Side-chain replacements in a nanobody directed at an actinomycete polyketide cyclase family protein

A tryptophan projecting from a helix was the most distinctive residue of the site examined here. It belonged to the target, a polyketide cyclase / dehydrase and lipid transport protein from Actinomycetes, possibly represented by a single domain. All structures and binding outcomes described below came from computation, and none was measured.

Target sequence: MSLVCCKDGSLLGTAETIADVPFDRVRALLTSAGAPTLLGVSGRTTGLTIGVEPEQSMLWVHGGYWYQGEDLFIAQGPHDSDRTQVVYRIRNISGQPDLLIRLWQRSILKGQQHQLEQYAAELAQRL

Starting nanobody: EVQLLESGGGLVQPGGSLRLSCAASGRTDGILFTGWFRQAPGKGREFVATILVDDGSTYYGDSVKGRFTISRDNSKNTAYLQMNSLRAEDTAVYYCAAVVGVKTGGYLRIYFDYWGQGTQVTVSS

Structure prediction before any mutation:
Amino acid sequence: MSLVCCKDGSLLGTAETIADVPFDRVRALLTSAGAPTLLGVSGRTTGLTIGVEPEQSMLWVHGGYWYQGEDLFIAQGPHDSDRTQVVYRIRNISGQPDLLIRLWQRSILKGQQHQLEQYAAELAQRL
Amino acid sequence: EVQLLESGGGLVQPGGSLRLSCAASGRTDGILFTGWFRQAPGKGREFVATILVDDGSTYYGDSVKGRFTISRDNSKNTAYLQMNSLRAEDTAVYYCAAVVGVKTGGYLRIYFDYWGQGTQVTVSS
Repeated sequence: MSLVCCKDGSLLGTAETIADVPFDRVRALLTSAGAPTLLGVSGRTTGLTIGVEPEQSMLWVHGGYWYQGEDLFIAQGPHDSDRTQVVYRIRNISGQPDLLIRLWQRSILKGQQHQLEQYAAELAQRL
Repeated sequence: EVQLLESGGGLVQPGGSLRLSCAASGRTDGILFTGWFRQAPGKGREFVATILVDDGSTYYGDSVKGRFTISRDNSKNTAYLQMNSLRAEDTAVYYCAAVVGVKTGGYLRIYFDYWGQGTQVTVSS
């Protein structure tokens, strides 16, 4: 595992939704310097680390000690022009027990499906 | 970015008290939680206490329940850890931590954690 790669943390939560954006648009960004634009973050802090796993169609984010967020982008069908499924995963990369992190961060974990649905709507408008 | 500054550590006798402070500066408007962890020599980082900014809810590690109290002064962006009935096993470096949410499309989805440099608490007779 490289020093700057996606970490093998335990899964704390997952959500999924459909974004009304053609997968070929998403793939083009993932394979380019424009990959961070998929997040739609402005005013990014210096503590944020973003990486791309192109072979998995995945963008990941480290927020420091415990948080790794993963966006997995999946074509809805055999054509690149089909809509894009987004699978969002939150992982615990801290080495602390999952139960402790779940308690500490419970409001984040409770809201992740709703937040993903809103992100997907915003992504469709922006792309 | 958020900067966290801890203060209030020191040497204290068993049964004594200390009050730790964690002042947040920078872009503090996105802070969702603040809390304390501690690390004794040769051990992993242990959860101590957390306070949620929005409703003031608190949670404590089992080893400190009933002895430690976390609180927050929202006007100063400062969290406090009141430590009473201190024991030798409370000796550690205490780290303040904060979690900030970042909105995408107006909704929270990305999270950062920021940490102070730590303050030493030593409980020794």

Residues are numbered sequentially along each chain, without an antibody numbering scheme. In the starting model, the target's tryptophan, W104, lay against binder F37, F47, T50 and V99, while CDR3 stretched across neighbouring strands and loops. Each candidate was built on, and compared with, the best design so far, termed the template.

1. Once S57R, V102I and I110D were introduced, the predicted interaction weakened. No reliable pose emerged. Binder S57 had made no lasting contact and V102 had only grazed target V41, whereas I110 had nestled among target L39, V41 and L48. Burying a carboxylate among those hydrocarbon side chains was a likely cost, although the replacements were not tested separately.

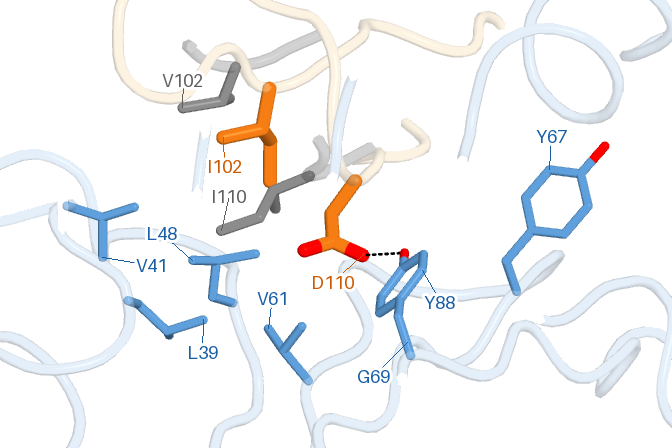
Replacements I110D and V102I near target L39, V41 and L48, with old side chains in gray, new ones in orange and target residues in blue. Throughout, dashed lines are the polar contacts of just the one model drawn; the text counts only contacts that most of the models share.

2. The Y111R variant was predicted to bind the target worse. The binder's tyrosine had rested against target Y67 and I108, and the arginine variant could not be placed with confidence. This largely nonpolar surface probably suited an aromatic ring better than a flexible, charged chain.

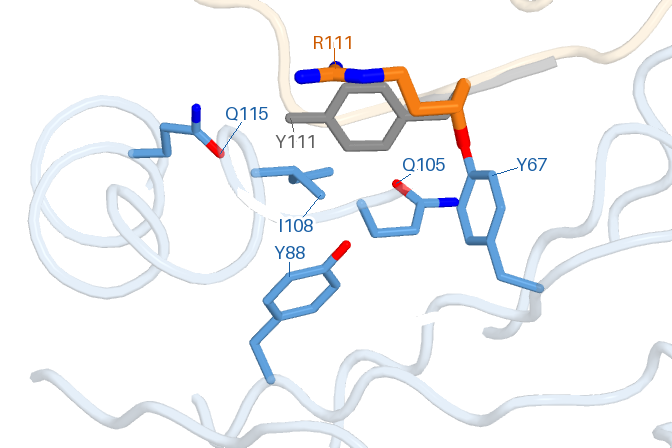
Y111R beside target Y67 and I108.

3. The binder with F112S, D113S and Y114R was expected to bind less avidly than the template. Its pose was uncertain. Binder F112 had covered target G47 and L48, D113 had hydrogen-bonded to the backbone of the target's G63–Y65 loop, and Y114 had lacked a regular partner. The serines may have sacrificed both nonpolar cover and polar anchoring.

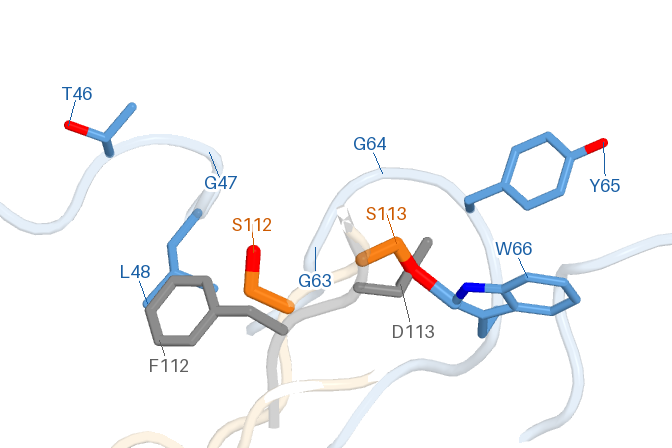
D113S and F112S with target G47, L48 and G63 to W66.

4. For L108G, R109P and F112Y, the model expected binding to fall sharply, and it gave no dependable pose. The backbone of binder L108 had hydrogen-bonded to target Q115. Binder R109 had formed a salt bridge with target D71, lain against Y88 and Y119, and bonded through its backbone to Y67 and Y88. Proline lacks both the charge and the backbone NH, making it a plausible cause, though glycine's flexibility or the added hydroxyl at 112 could have contributed.

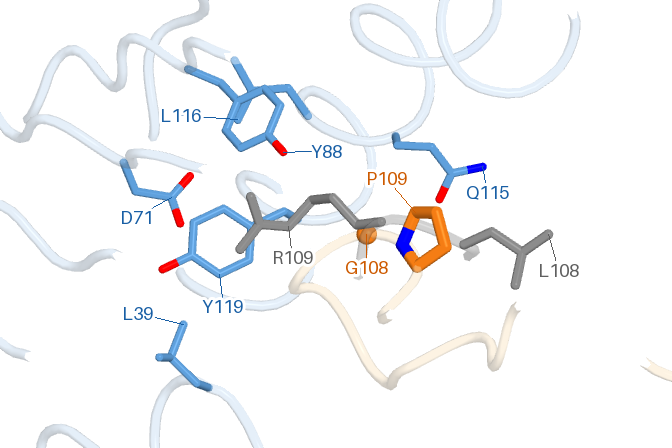
R109P and L108G near target D71, Y88, Q115 and Y119.

5. Once D113N was introduced, the modelled interaction weakened greatly. The binder's aspartate side chain had hydrogen-bonded to the backbone of target G64 and Y65, and with asparagine no credible pose remained. Since the two residues are similar in size, the loss suggested that this loop needed a charged acceptor for its backbone NH groups.

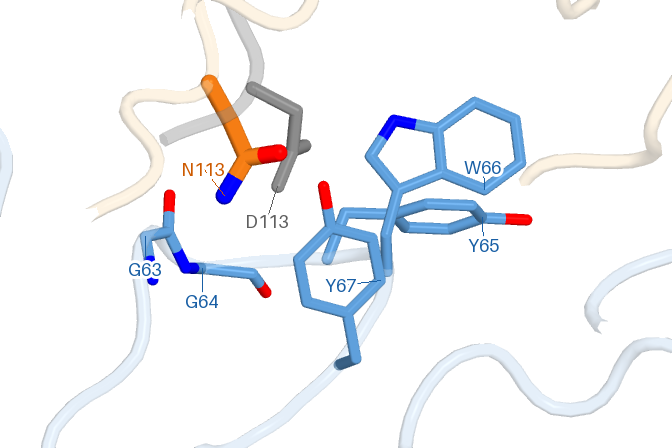
D113N at the target loop containing G63, G64 and Y65.

6. The variant carrying Y59R, Y107F and F112W bound worse in the prediction, and its position was unresolved. Binder Y59 had leaned on target L103 and R106, so an arginine there risked repulsion. Phenylalanine could not keep the hydrogen bond from binder Y107 to target Q118, and tryptophan may have crowded target G47 and L48. These effects could not be separated.

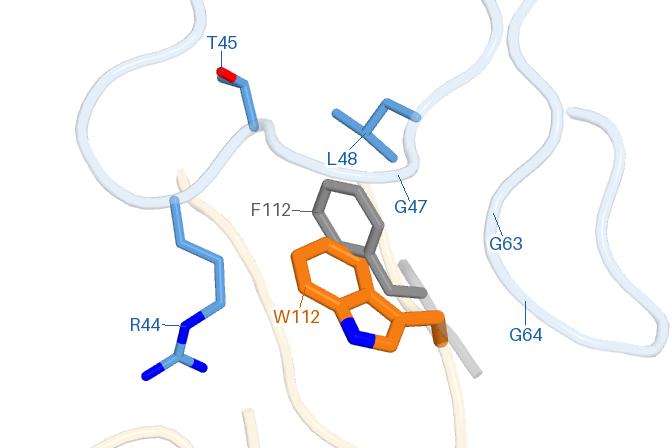
F112W next to target G47 and L48.

7. The binder with F33Y, L52M and Y107R was predicted to bind less avidly than the template. Binder F33 had touched target Q105 and I108, L52 had made no consistent contact, and Y107 had engaged Q118. A poorly accommodated hydroxyl at 33 or the missing ring at 107 might have been responsible, but without a trustworthy pose the cause stayed open.

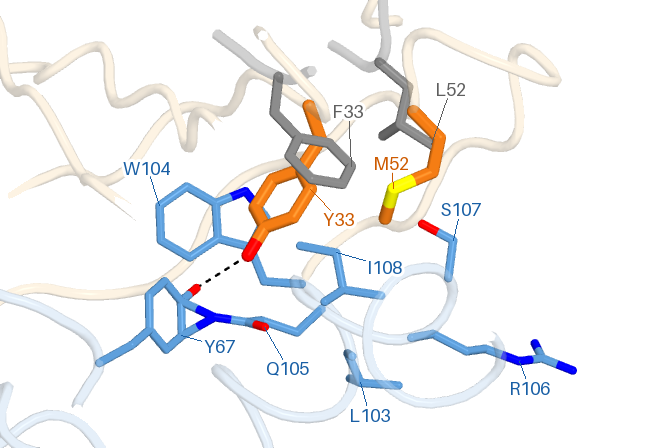
F33Y and L52M along the target segment from L103 to I108.

8. For Y107N, R109H and Y111I, computed binding fell. No convincing complex was obtained. Histidine, shorter than arginine and mostly neutral, was unlikely to preserve the salt bridge to target D71. The other replacements removed aromatic rings from target Q118 and from Y67 and I108, so the loss may have been shared.

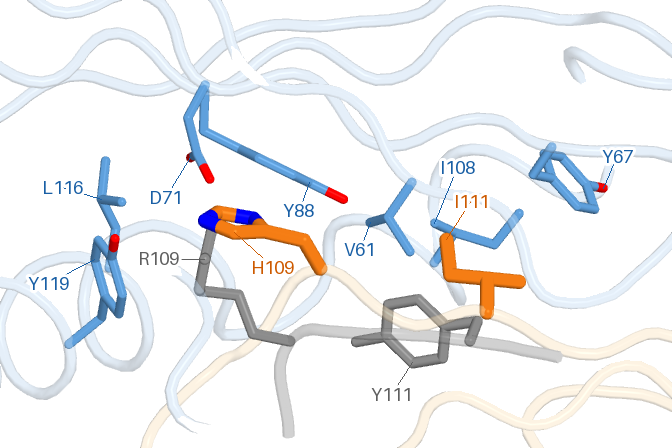
R109H and Y111I among target Y67, D71, Y88, I108 and Y119.

9. Once T50I, Y59W and D113I were introduced, the predicted interaction became weaker, with no well-defined pose. The first two enlarged side chains that had met target W104 and L103, respectively. Isoleucine at 113 could not hydrogen-bond through its side chain to the target loop, a probable liability given candidate 5.

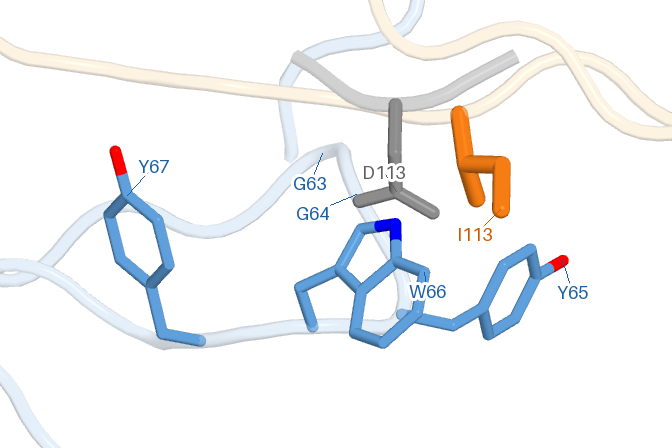
D113I beside target G64, Y65 and W66.

10. The variant combining F33A, R109P and Y111E was predicted to bind far worse, and the model could not settle on a pose. Both binder rings adjoining target I108 were removed, one in exchange for an acid, and the partner of target D71 was again lost. Any of these could have mattered. The starting design remained the template.

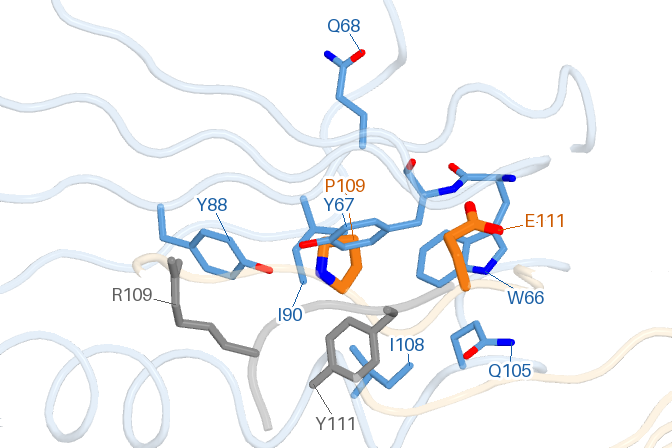
R109P and Y111E, laid onto the earlier design's pose, near target Y67, Y88 and I108.

11. The binder with R27Y was expected to bind more avidly than the template. In CDR1, R27 had only brushed target G43, whereas Y27 lay against target R44 and hydrogen-bonded to it through the backbone. Exchanging a positive charge for a ring beside an arginine plausibly helped. Elsewhere, binder T34 and L52 engaged target W104, and D54 formed a salt bridge with target R106. Binder T50 left W104, and R109 lost its backbone bond to target Y67. R27Y was carried forward into a new template.

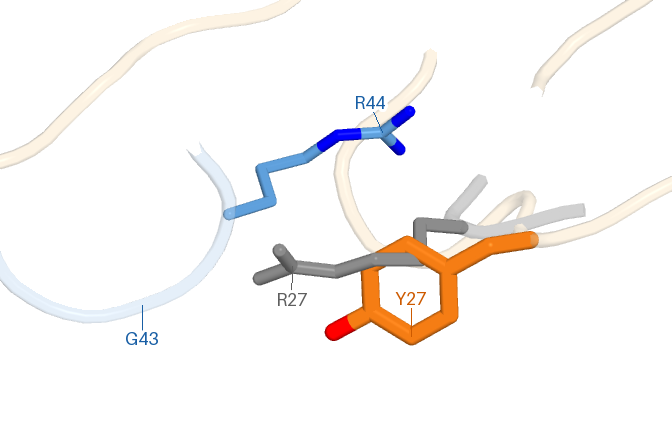
R27Y alongside target G43 and R44.

12. For Y27E, T104I and Y107S, the model expected binding to fall steeply. Binder E27 lost the contact with target R44, despite their opposite charges. Binder I104 kept the threonine's contact with target L39 and added G40, while S107 retained a hydrogen bond to Q118 and gained others to the backbone of Q115 and Y119. These additions evidently did not compensate for the losses, which included the T34–W104 and D54–R106 links between binder and target.

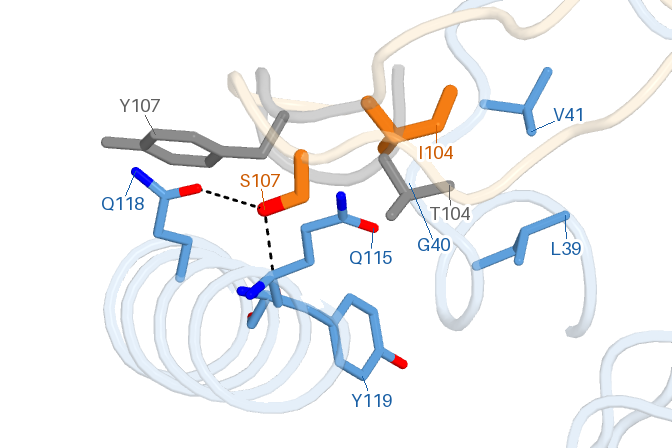
Y107S and T104I with target L39, G40, Q115, Q118 and Y119.

13. Once F112I was introduced, the modelled interaction weakened markedly. The binder's phenylalanine had spanned target G47, L48 and G63, but isoleucine reached only L48. The pose shifted, bringing binder F33 and F37 against target W66 and separating T34, L52 and D54 from target W104 and R106. In this template, the smaller side chain apparently could not keep the binder seated.

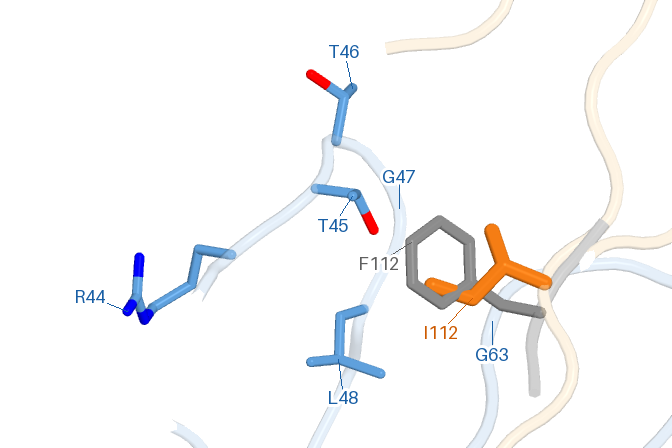
F112I near target G47, L48 and G63.

14. The variant with L108I, I110N and F112I was predicted to bind far better. Position 108 made only glancing contact with target Q115, before and after. Binder I110 had come to lie against target L39, V61 and Y67; N110 sat against L48, V61 and Y67 and hydrogen-bonded to Y67. Binder I112 now touched both G47 and L48. Binder Y107 gained contact with target Y119 and E122, although its hydrogen bond to Q118 was among those lost. Because F112I alone had been harmful, the gain seemed to depend on its companions, perhaps through a neutral amide repositioning CDR3. All three replacements entered the template.

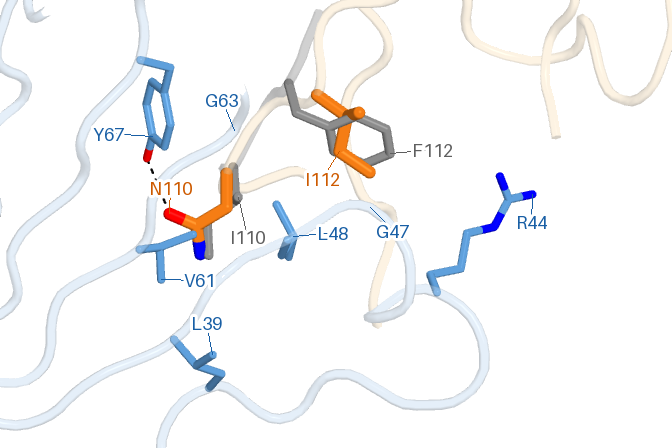
I110N and F112I with target G47, L48, V61 and Y67.

15. The binder with D113L was expected to bind much less avidly than the template. The aspartate had hydrogen-bonded to the backbone of target G63 and Y65 and lain along G64 to W66, whereas the leucine variant had no secure pose. This again suggested that the loop required a carboxylate, and the template was retained.

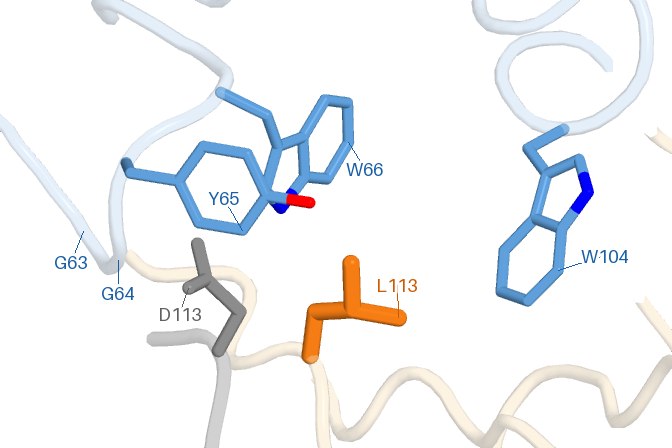
D113L against target G63 to W66.

The best design overall was candidate 14, carrying R27Y, L108I, I110N and F112I. Its interface was modelled with confidence, and its predicted binding far exceeded that of the start.

Final sequence: EVQLLESGGGLVQPGGSLRLSCAASGYTDGILFTGWFRQAPGKGREFVATILVDDGSTYYGDSVKGRFTISRDNSKNTAYLQMNSLRAEDTAVYYCAAVVGVKTGGYIRNYIDYWGQGTQVTVSS

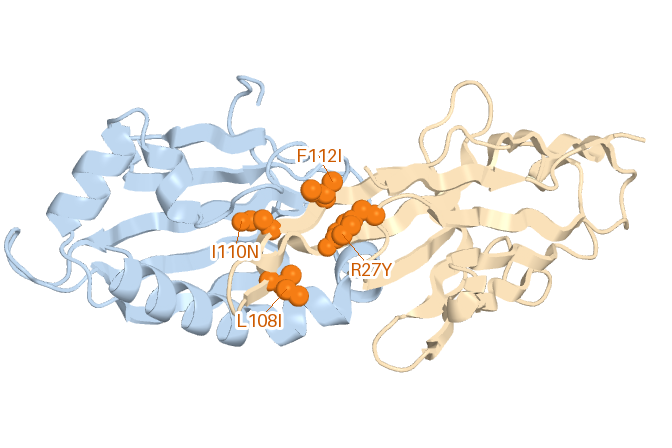
The final complex, with the target in pale blue, the binder in pale orange and side chains differing from the start as orange spheres.

Taken together, the predictions favored an interface carried largely by CDR3. The clearest preferences were for aspartate at binder 113, against the target's G63–Y65 backbone, and tyrosine at 111, against Y67 and I108. Arginine at 109, paired with target D71, also appeared important, though it was never replaced alone. Position 112 suited a hydrophobic side chain over target G47 and L48, with isoleucine favored only alongside I108 and N110. Tyrosine at 27 helped when introduced, although it was not among the final contacts. In the final model, binder F37, L52, A97, V99 and W115 gave target W104 nonpolar cover, while D54 and D55 complemented target R106. The predictions argued against removing the carboxylate at 113, even for an amide, or placing a charge at 111, and less directly against proline at 109 or an acid at 110.